# Reshaping a minibinder against acyl carrier protein

The target is the acyl carrier protein of Tsukamurella.

Target sequence: MEESIREIVARHGRLTRAISEVAGGDDLYSLGLTSHAAVNVMLAIEDRFAIEFPDSDMSKNTFGTMDSIVATVHRLAG

Starting binder sequence: NPPPITPEEEARLVRALVILGMLAEEEAEEEEDEEEIEEVYERMLEEMEELAEEGGYDEATRRRIIEKALRLLQ

The predicted pose of the binder on its target:
Amino acid sequence: MEESIREIVARHGRLTRAISEVAGGDDLYSLGLTSHAAVNVMLAIEDRFAIEFPDSDMSKNTFGTMDSIVATVHRLAG
Amino acid sequence: NPPPITPEEEARLVRALVILGMLAEEEAEEEEDEEEIEEVYERMLEEMEELAEEGGYDEATRRRIIEKALRLLQ
């Protein structure tokens, strides 16, 4: 699960660092994530895991770190 | 004639634009400086246009859908 999410973030996130260098707690917005990229990441996650993010999870906090993305997806898919 | 947007494609695009706007509004709420707030909204509009352009629809269609998303964000 996490590896797939990391792949999606690497593909769509437009980060200034390689995904292998991004720790789970690193602030993705400080690494270059934009709202546009976050939307594309979210849409790709929904397609990959066959889920739909509720409005309550559509916040800056959800996409702030890899840990928060993974935790949110795990909760919705699980 | 450019191909018309399908209802499915329109719904997906509207949802993506609304989410982009919700994230931008949250970002704007964190700023105290009027110039930074204005920059957040300027960037939001630019990103909405970019996202709509990825679909290849004509300008009238993109404008209509962006306006629809903006109304939903009110």

All structures and effects on binding described here are computed predictions, and none is an experimental measurement.

## Design 1: positions 15, 19 and 24

Changing the binder's arginine 15 to methionine, isoleucine 19 to glutamate and alanine 24 to arginine is expected to hurt greatly, so the starting binder remains the template, the best design so far. There, Arg15 forms salt bridges with target Glu46 and Glu52, while Ile19 lies against target Val39, Met42 and Met58. The variant cannot be placed reliably. Removing a paired charge and pushing a carboxylate toward a hydrophobic patch are both plausible causes.

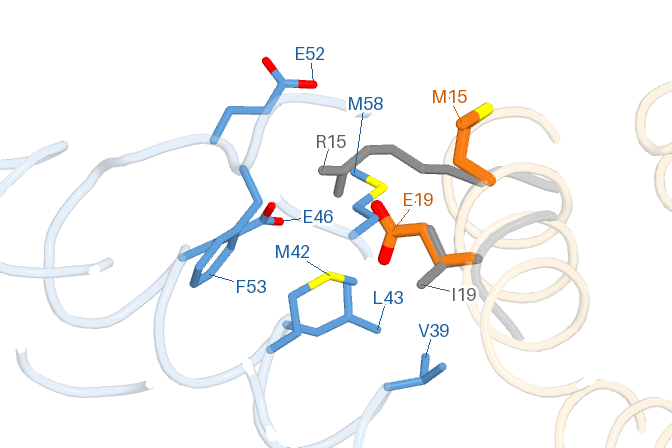
Arginine 15 to methionine and isoleucine 19 to glutamate, overlaid on the template's pose, with old side chains gray, new ones orange and target residues, including Val39 and Glu46, blue. Each close-up shows one of several predicted models, with close polar atoms joined by dashes; the description keeps to bonds found in a majority of the models.

## Design 2: position 20

Leucine 20 to isoleucine, in the binder's first helix, is expected to help, and this design becomes the template. The side chain trades target Val39 for Ser35. On the second helix, binder Glu47 gains a hydrogen bond to the backbone of target His36, while binder Glu54 packs against His36 and bonds to target Asn40. Branching nearer the backbone may let both helices settle more favorably.

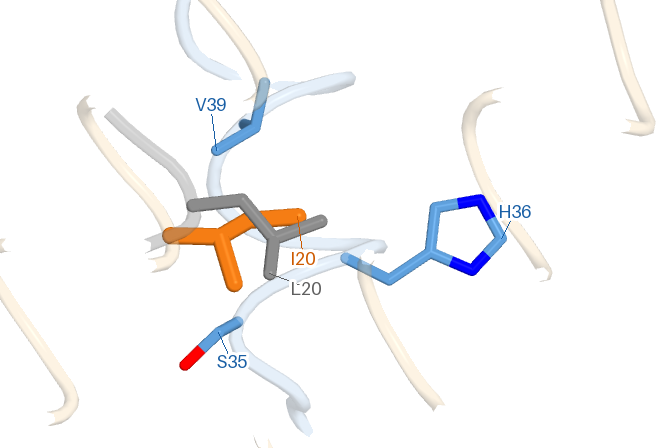
Leucine 20 to isoleucine, beside target Ser35, His36 and Val39.

## Design 3: positions 22 and 23

Methionine 22 to arginine with leucine 23 to methionine is expected to make little difference, leaving the template unchanged. Binder position 22 exchanges packing against target Met58 for a salt bridge to Asp55. Binder Met23 reaches target Phe63 but leaves Ser59, and binder Glu27 pairs with target Lys60. The gains and losses may simply cancel.

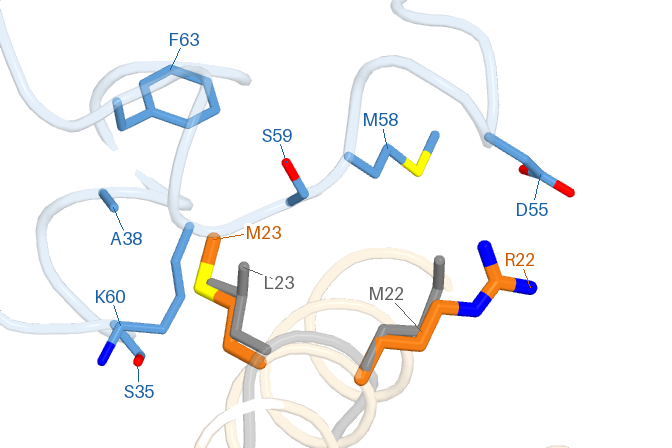
Methionine 22 to arginine and leucine 23 to methionine, near target Asp55, Met58 and Phe63.

## Design 4: positions 19 and 23

Together, isoleucine 19 to valine and leucine 23 to phenylalanine are expected to help, and both enter the template. Binder Phe23 keeps leucine's contacts with target Ser35, Ser59 and Lys60 and adds Phe63. The smaller Val19 loses target Met42, binder Met22 loosens from target Met58, and binder Glu50 gains a hydrogen bond to target His36. Aromatic packing is an attractive explanation, although neither replacement is tested alone.

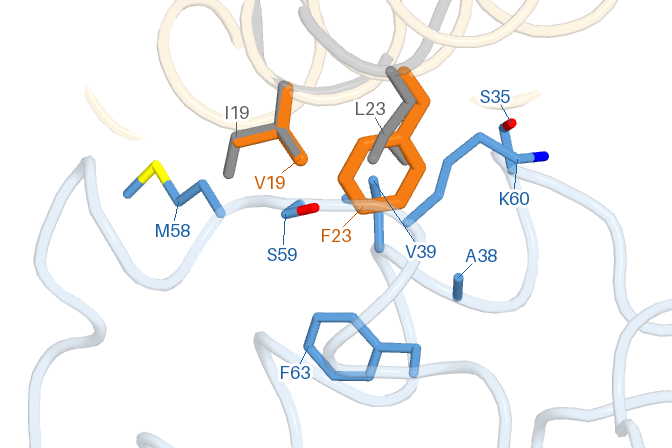
Isoleucine 19 to valine and leucine 23 to phenylalanine, with target Val39, Met58 and Phe63.

## Design 5: positions 12, 23 and 54

This design changes arginine 12 to tryptophan, phenylalanine 23 to tryptophan and glutamate 54 to threonine, and is expected to hurt severely. No dependable complex emerges. In the template, which stays, Arg12 pairs with target Asp47, and Glu54 hydrogen-bonds to target His36 and Asn40. Tryptophan cannot supply that salt bridge and may crowd position 23, while threonine may fall short of glutamate's partners.

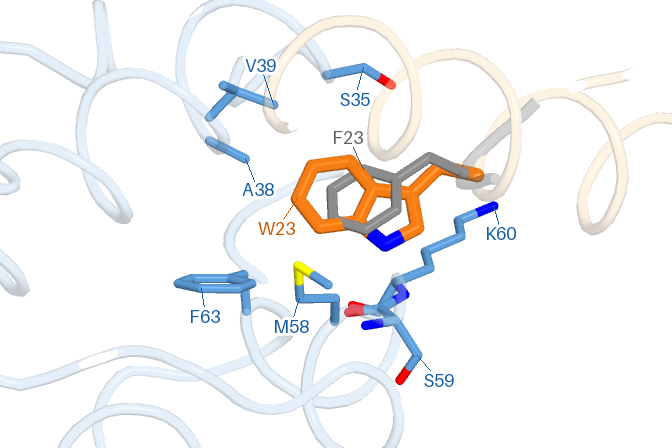
Phenylalanine 23 to tryptophan, among target Ser35, Ala38, Lys60 and Phe63.

## Design 6: positions 15, 26 and 47

Arginine 15 to methionine, glutamate 26 to serine and glutamate 47 to tyrosine are expected to hurt badly and are discarded. The binder's placement becomes uncertain. In the template, Arg15 pairs with target Glu46, and the original residues all hydrogen-bond to target backbone: Arg15 at Phe53, Glu26 at Lys60, and Glu47 at Ser35 and His36. Such bonds depend on reach and geometry, which these replacements probably disturb.

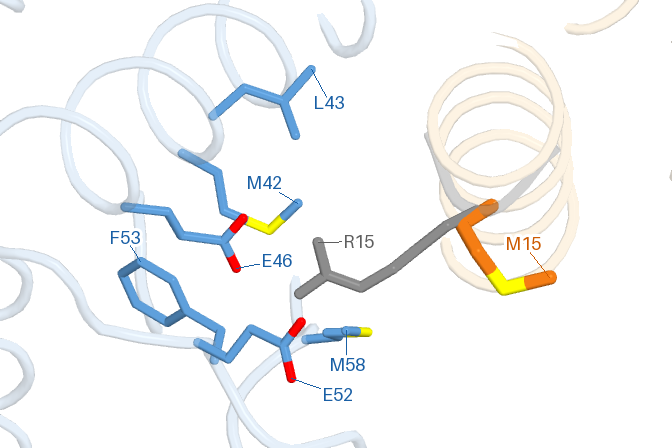
Arginine 15 to methionine, superimposed on the template's pose near target Glu46, Glu52 and Phe53.

## Design 7: position 47

On its own, glutamate 47 to asparagine is expected to be roughly neutral, so the template keeps glutamate. The shorter amide still hydrogen-bonds to target Ser35 and the His36 backbone. Packing against Ser35 is lost, while binder Glu50 now rests against His36. A negative charge therefore appears unnecessary at binder position 47.

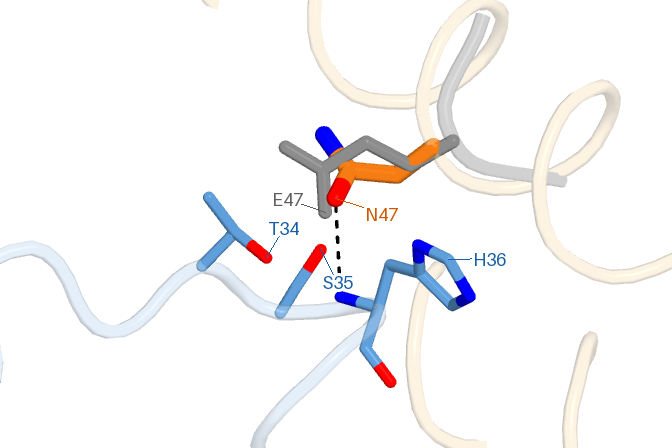
Glutamate 47 to asparagine, beside target Thr34, Ser35 and His36.

## Design 8: positions 20, 27 and 54

Combining isoleucine 20 to valine, glutamate 27 to arginine and glutamate 54 to leucine is expected to hurt greatly, and the template stands. Without a trustworthy structure, the reasons are tentative. Leucine cannot reproduce binder Glu54's hydrogen bonds to target His36 and Asn40, and Arg27 would bring positive charge near target Lys60.

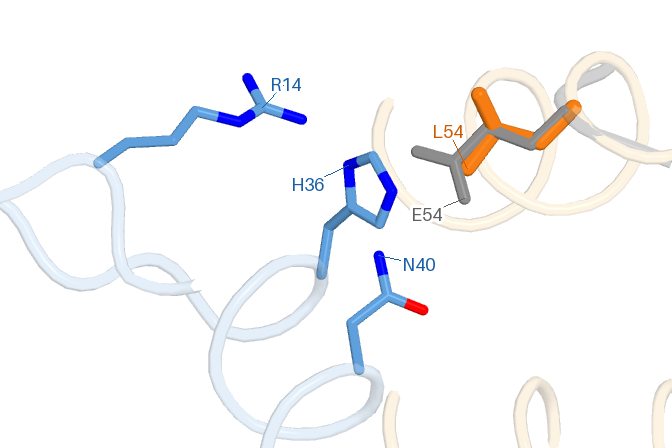
Glutamate 54 to leucine, laid over the template's pose by target Arg14, His36 and Asn40.

## Design 9: positions 20, 22 and 47

The replacements isoleucine 20 to valine, methionine 22 to glutamate and glutamate 47 to glycine are expected to hurt severely and are dropped. Binder Val20 still meets target Val39, and binder Phe23 even broadens its contacts. However, Glu22 finds no lasting partner, Gly47 loses the bonds to target Ser35 and His36, and binder Glu26 and Glu54 give up bonds to target Ser59 and His36, respectively. Extra packing apparently cannot offset these losses, and glycine may also destabilize the second helix.

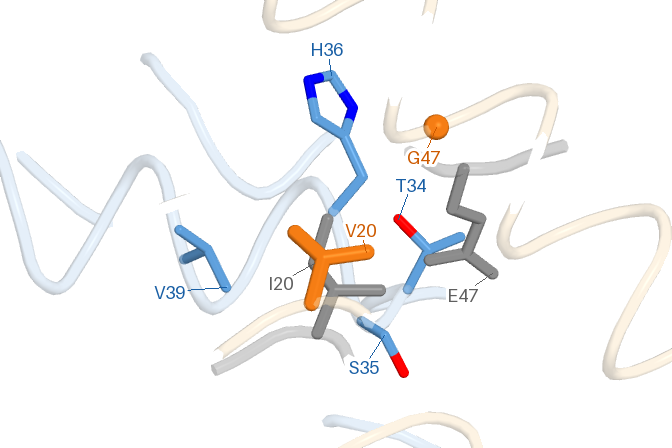
Isoleucine 20 to valine and glutamate 47 to glycine, near target Ser35, His36 and Val39.

## Design 10: positions 22, 47 and 51

Switching methionine 22 to tyrosine, glutamate 47 to arginine and leucine 51 to arginine is expected to hurt badly, so the template is retained. No clear binding arrangement is found. Binder Glu47 and Leu51 both sit against target His36 in the template, and long, positively charged replacements could crowd that spot and repel each other.

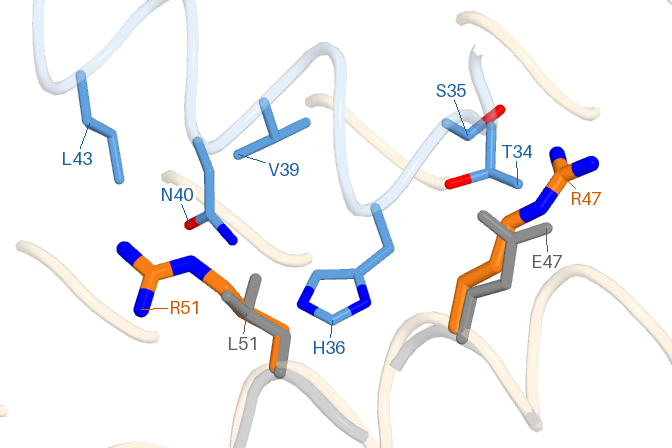
Glutamate 47 to arginine and leucine 51 to arginine, overlaid on the template's pose around target His36 and Val39.

## Design 11: positions 12, 23 and 26

Arginine 12 to tyrosine, phenylalanine 23 to glutamate and glutamate 26 to aspartate are expected to hurt greatly, and none is kept. The variant lacks a credible pose. Likely liabilities include losing the salt bridge to target Asp47, placing a charge beside target Phe63, and shortening the side chain that reaches target Ser59 and Lys60.

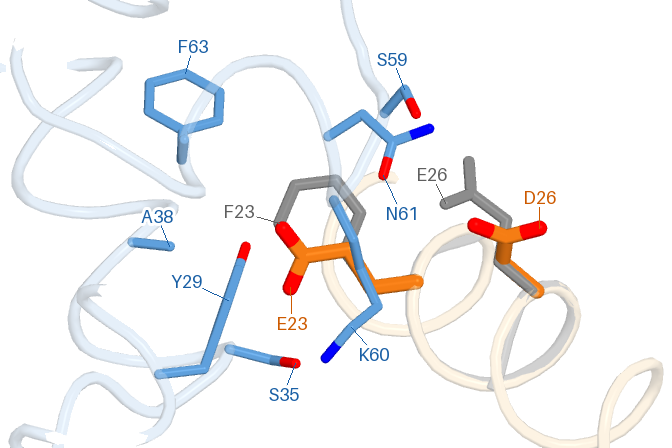
Phenylalanine 23 to glutamate and glutamate 26 to aspartate, superimposed on the template's pose near target Ser59, Lys60 and Phe63.

## Design 12: positions 16, 22 and 47

Changing alanine 16 to glycine, methionine 22 to tyrosine and glutamate 47 to asparagine is expected to help, giving a new template. Where methionine only grazes target Asp55 and Met58, Tyr22 hydrogen-bonds to the former and packs against the latter. Binder Asn47 bonds as in design 7, and Gly16 makes little contact. Binder Val19 regains target Met42 and Phe23 adds target Ala38, although Glu26 loses its bond to target Ser59.

Since Asn47 alone looks neutral, the benefit may come from tyrosine's ring and hydroxyl, a closer approach allowed by glycine, or the combination. Tyr22 also appears in design 10, showing how a poor combination can contain an acceptable replacement.

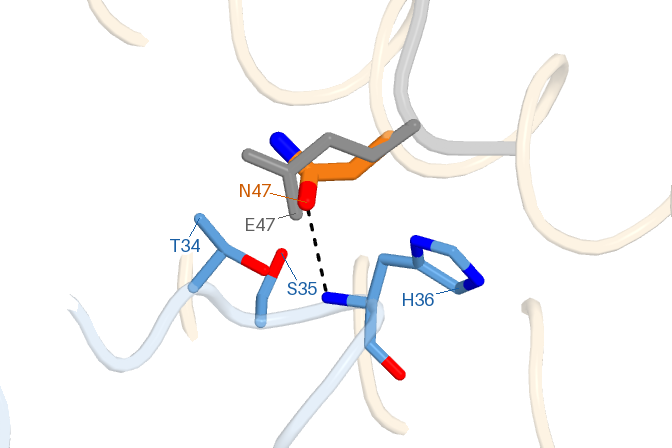
Glutamate 47 to asparagine, with target Thr34, Ser35 and His36.

## Design 13: position 51

Leucine 51 to phenylalanine is expected to hurt and is not adopted. The ring keeps target Val39 and reaches Asn40 and Leu43, but leaves His36, which binder Ile20 now contacts. Leucine may fit better beside the histidine; touching more residues does not guarantee better predicted binding.

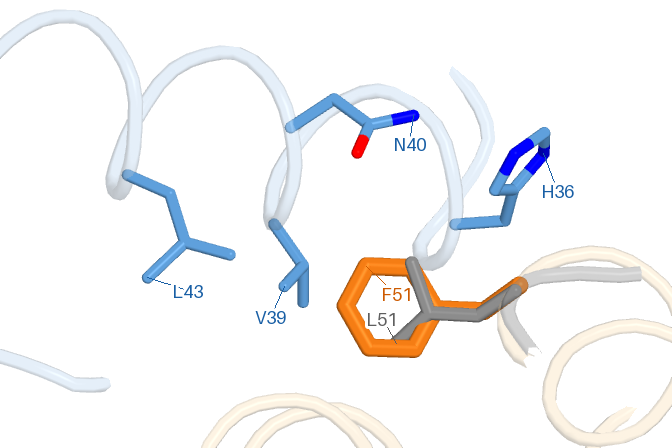
Leucine 51 to phenylalanine, against target His36, Val39, Asn40 and Leu43.

## Design 14: positions 25, 54 and 58

As a group, glutamate 25 to glutamine, glutamate 54 to aspartate and aspartate 58 to alanine are expected to help, and all join the template. Binder Asp54 preserves the bonds to target His36 and Asn40, while binder Arg15 regains a salt bridge to target Glu52. Binder positions 25 and 58, the latter in a loop, have no persistent target contact before or after. The contacts explain little here, though shedding negative charge may suit this acidic target.

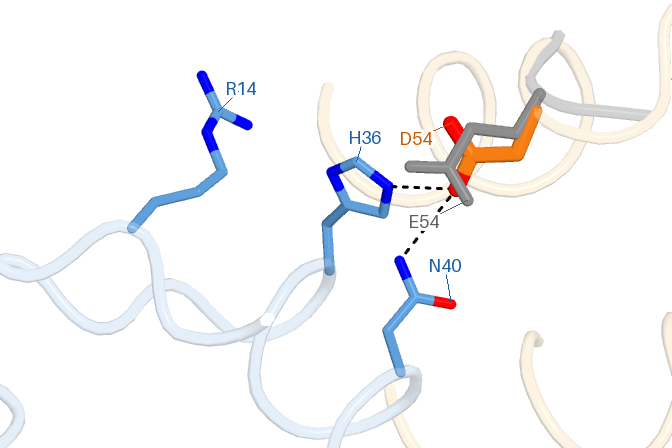
Glutamate 54 to aspartate, near target Arg14, His36 and Asn40.

## Design 15: positions 12, 15 and 47

Taking arginine 12 to lysine, arginine 15 to phenylalanine and asparagine 47 to tyrosine is expected to hurt severely, and the template holds. The complex cannot be modelled with confidence. Lysine keeps its position's charge, but phenylalanine cannot pair with target Glu46 and Glu52, and tyrosine may be too bulky beside target Ser35 and His36.

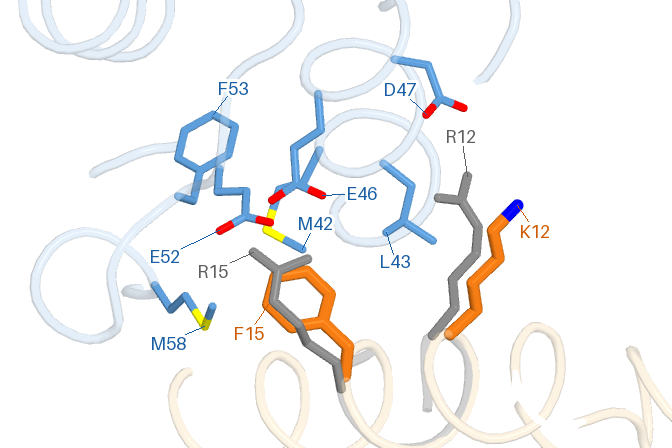
Arginine 12 to lysine and arginine 15 to phenylalanine, with target Glu46, Asp47 and Glu52.

## Design 16: positions 26 and 50

Pairing glutamate 26 to glutamine with glutamate 50 to histidine is expected to hurt, so neither is retained. Binder Gln26 keeps glutamate's contacts with target Ser59 and Lys60, whereas His50 still touches target His36 but loses the hydrogen bond. That loss, or weaker attraction to Lys60, could account for the result.

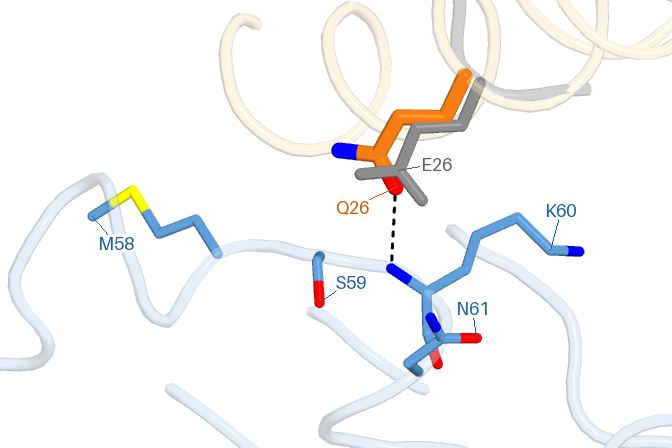
Glutamate 26 to glutamine, beside target Ser59 and Lys60.

## What the predictions favor

Design 14 is the best overall, with far better predicted binding than the starting binder. It carries Gly16, Val19, Ile20, Tyr22, Phe23, Gln25, Asn47, Asp54 and Ala58.

Final binder sequence: NPPPITPEEEARLVRGLVVIGYFAQEEAEEEEDEEEIEEVYERMLENMEELAEDGGYAEATRRRIIEKALRLLQ

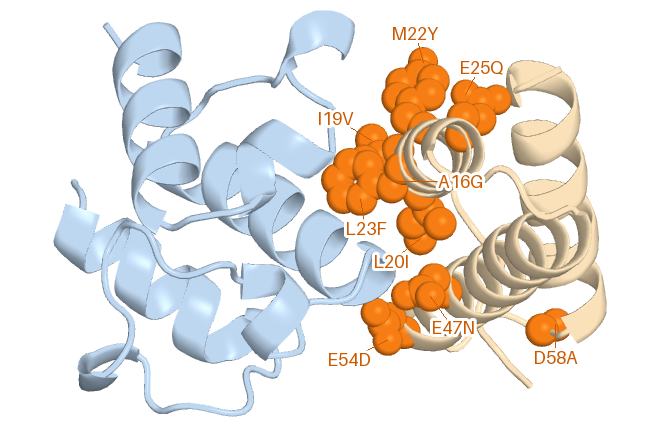
The final complex, with the target pale blue, the binder pale orange and side chains that differ from the start as orange spheres.

Along the binder's first helix, the predictions favor a positive end, a hydrophobic middle and a negative end. Arg12 and Arg15 meet target Glu46, Asp47 and Glu52. Branched Val19 and Ile20 cover the surface around target Val39, Tyr22 spans target Asp55 and Met58, and aromatic Phe23 reaches target Phe63. Binder Glu26 and Glu27 engage target Lys60.

On the second helix, they favor a close fit around target His36: a modest polar side chain at 47, carboxylates at 50 and 54, and leucine at 51.

They disfavor phenylalanine at 51, along with designs that remove either interface arginine, put charge at 19 or 23, place glycine or a bulky residue at 47, or give up the carboxylate at 54. Only the warning about 51 rests on a lone replacement; the others are inferred from combinations.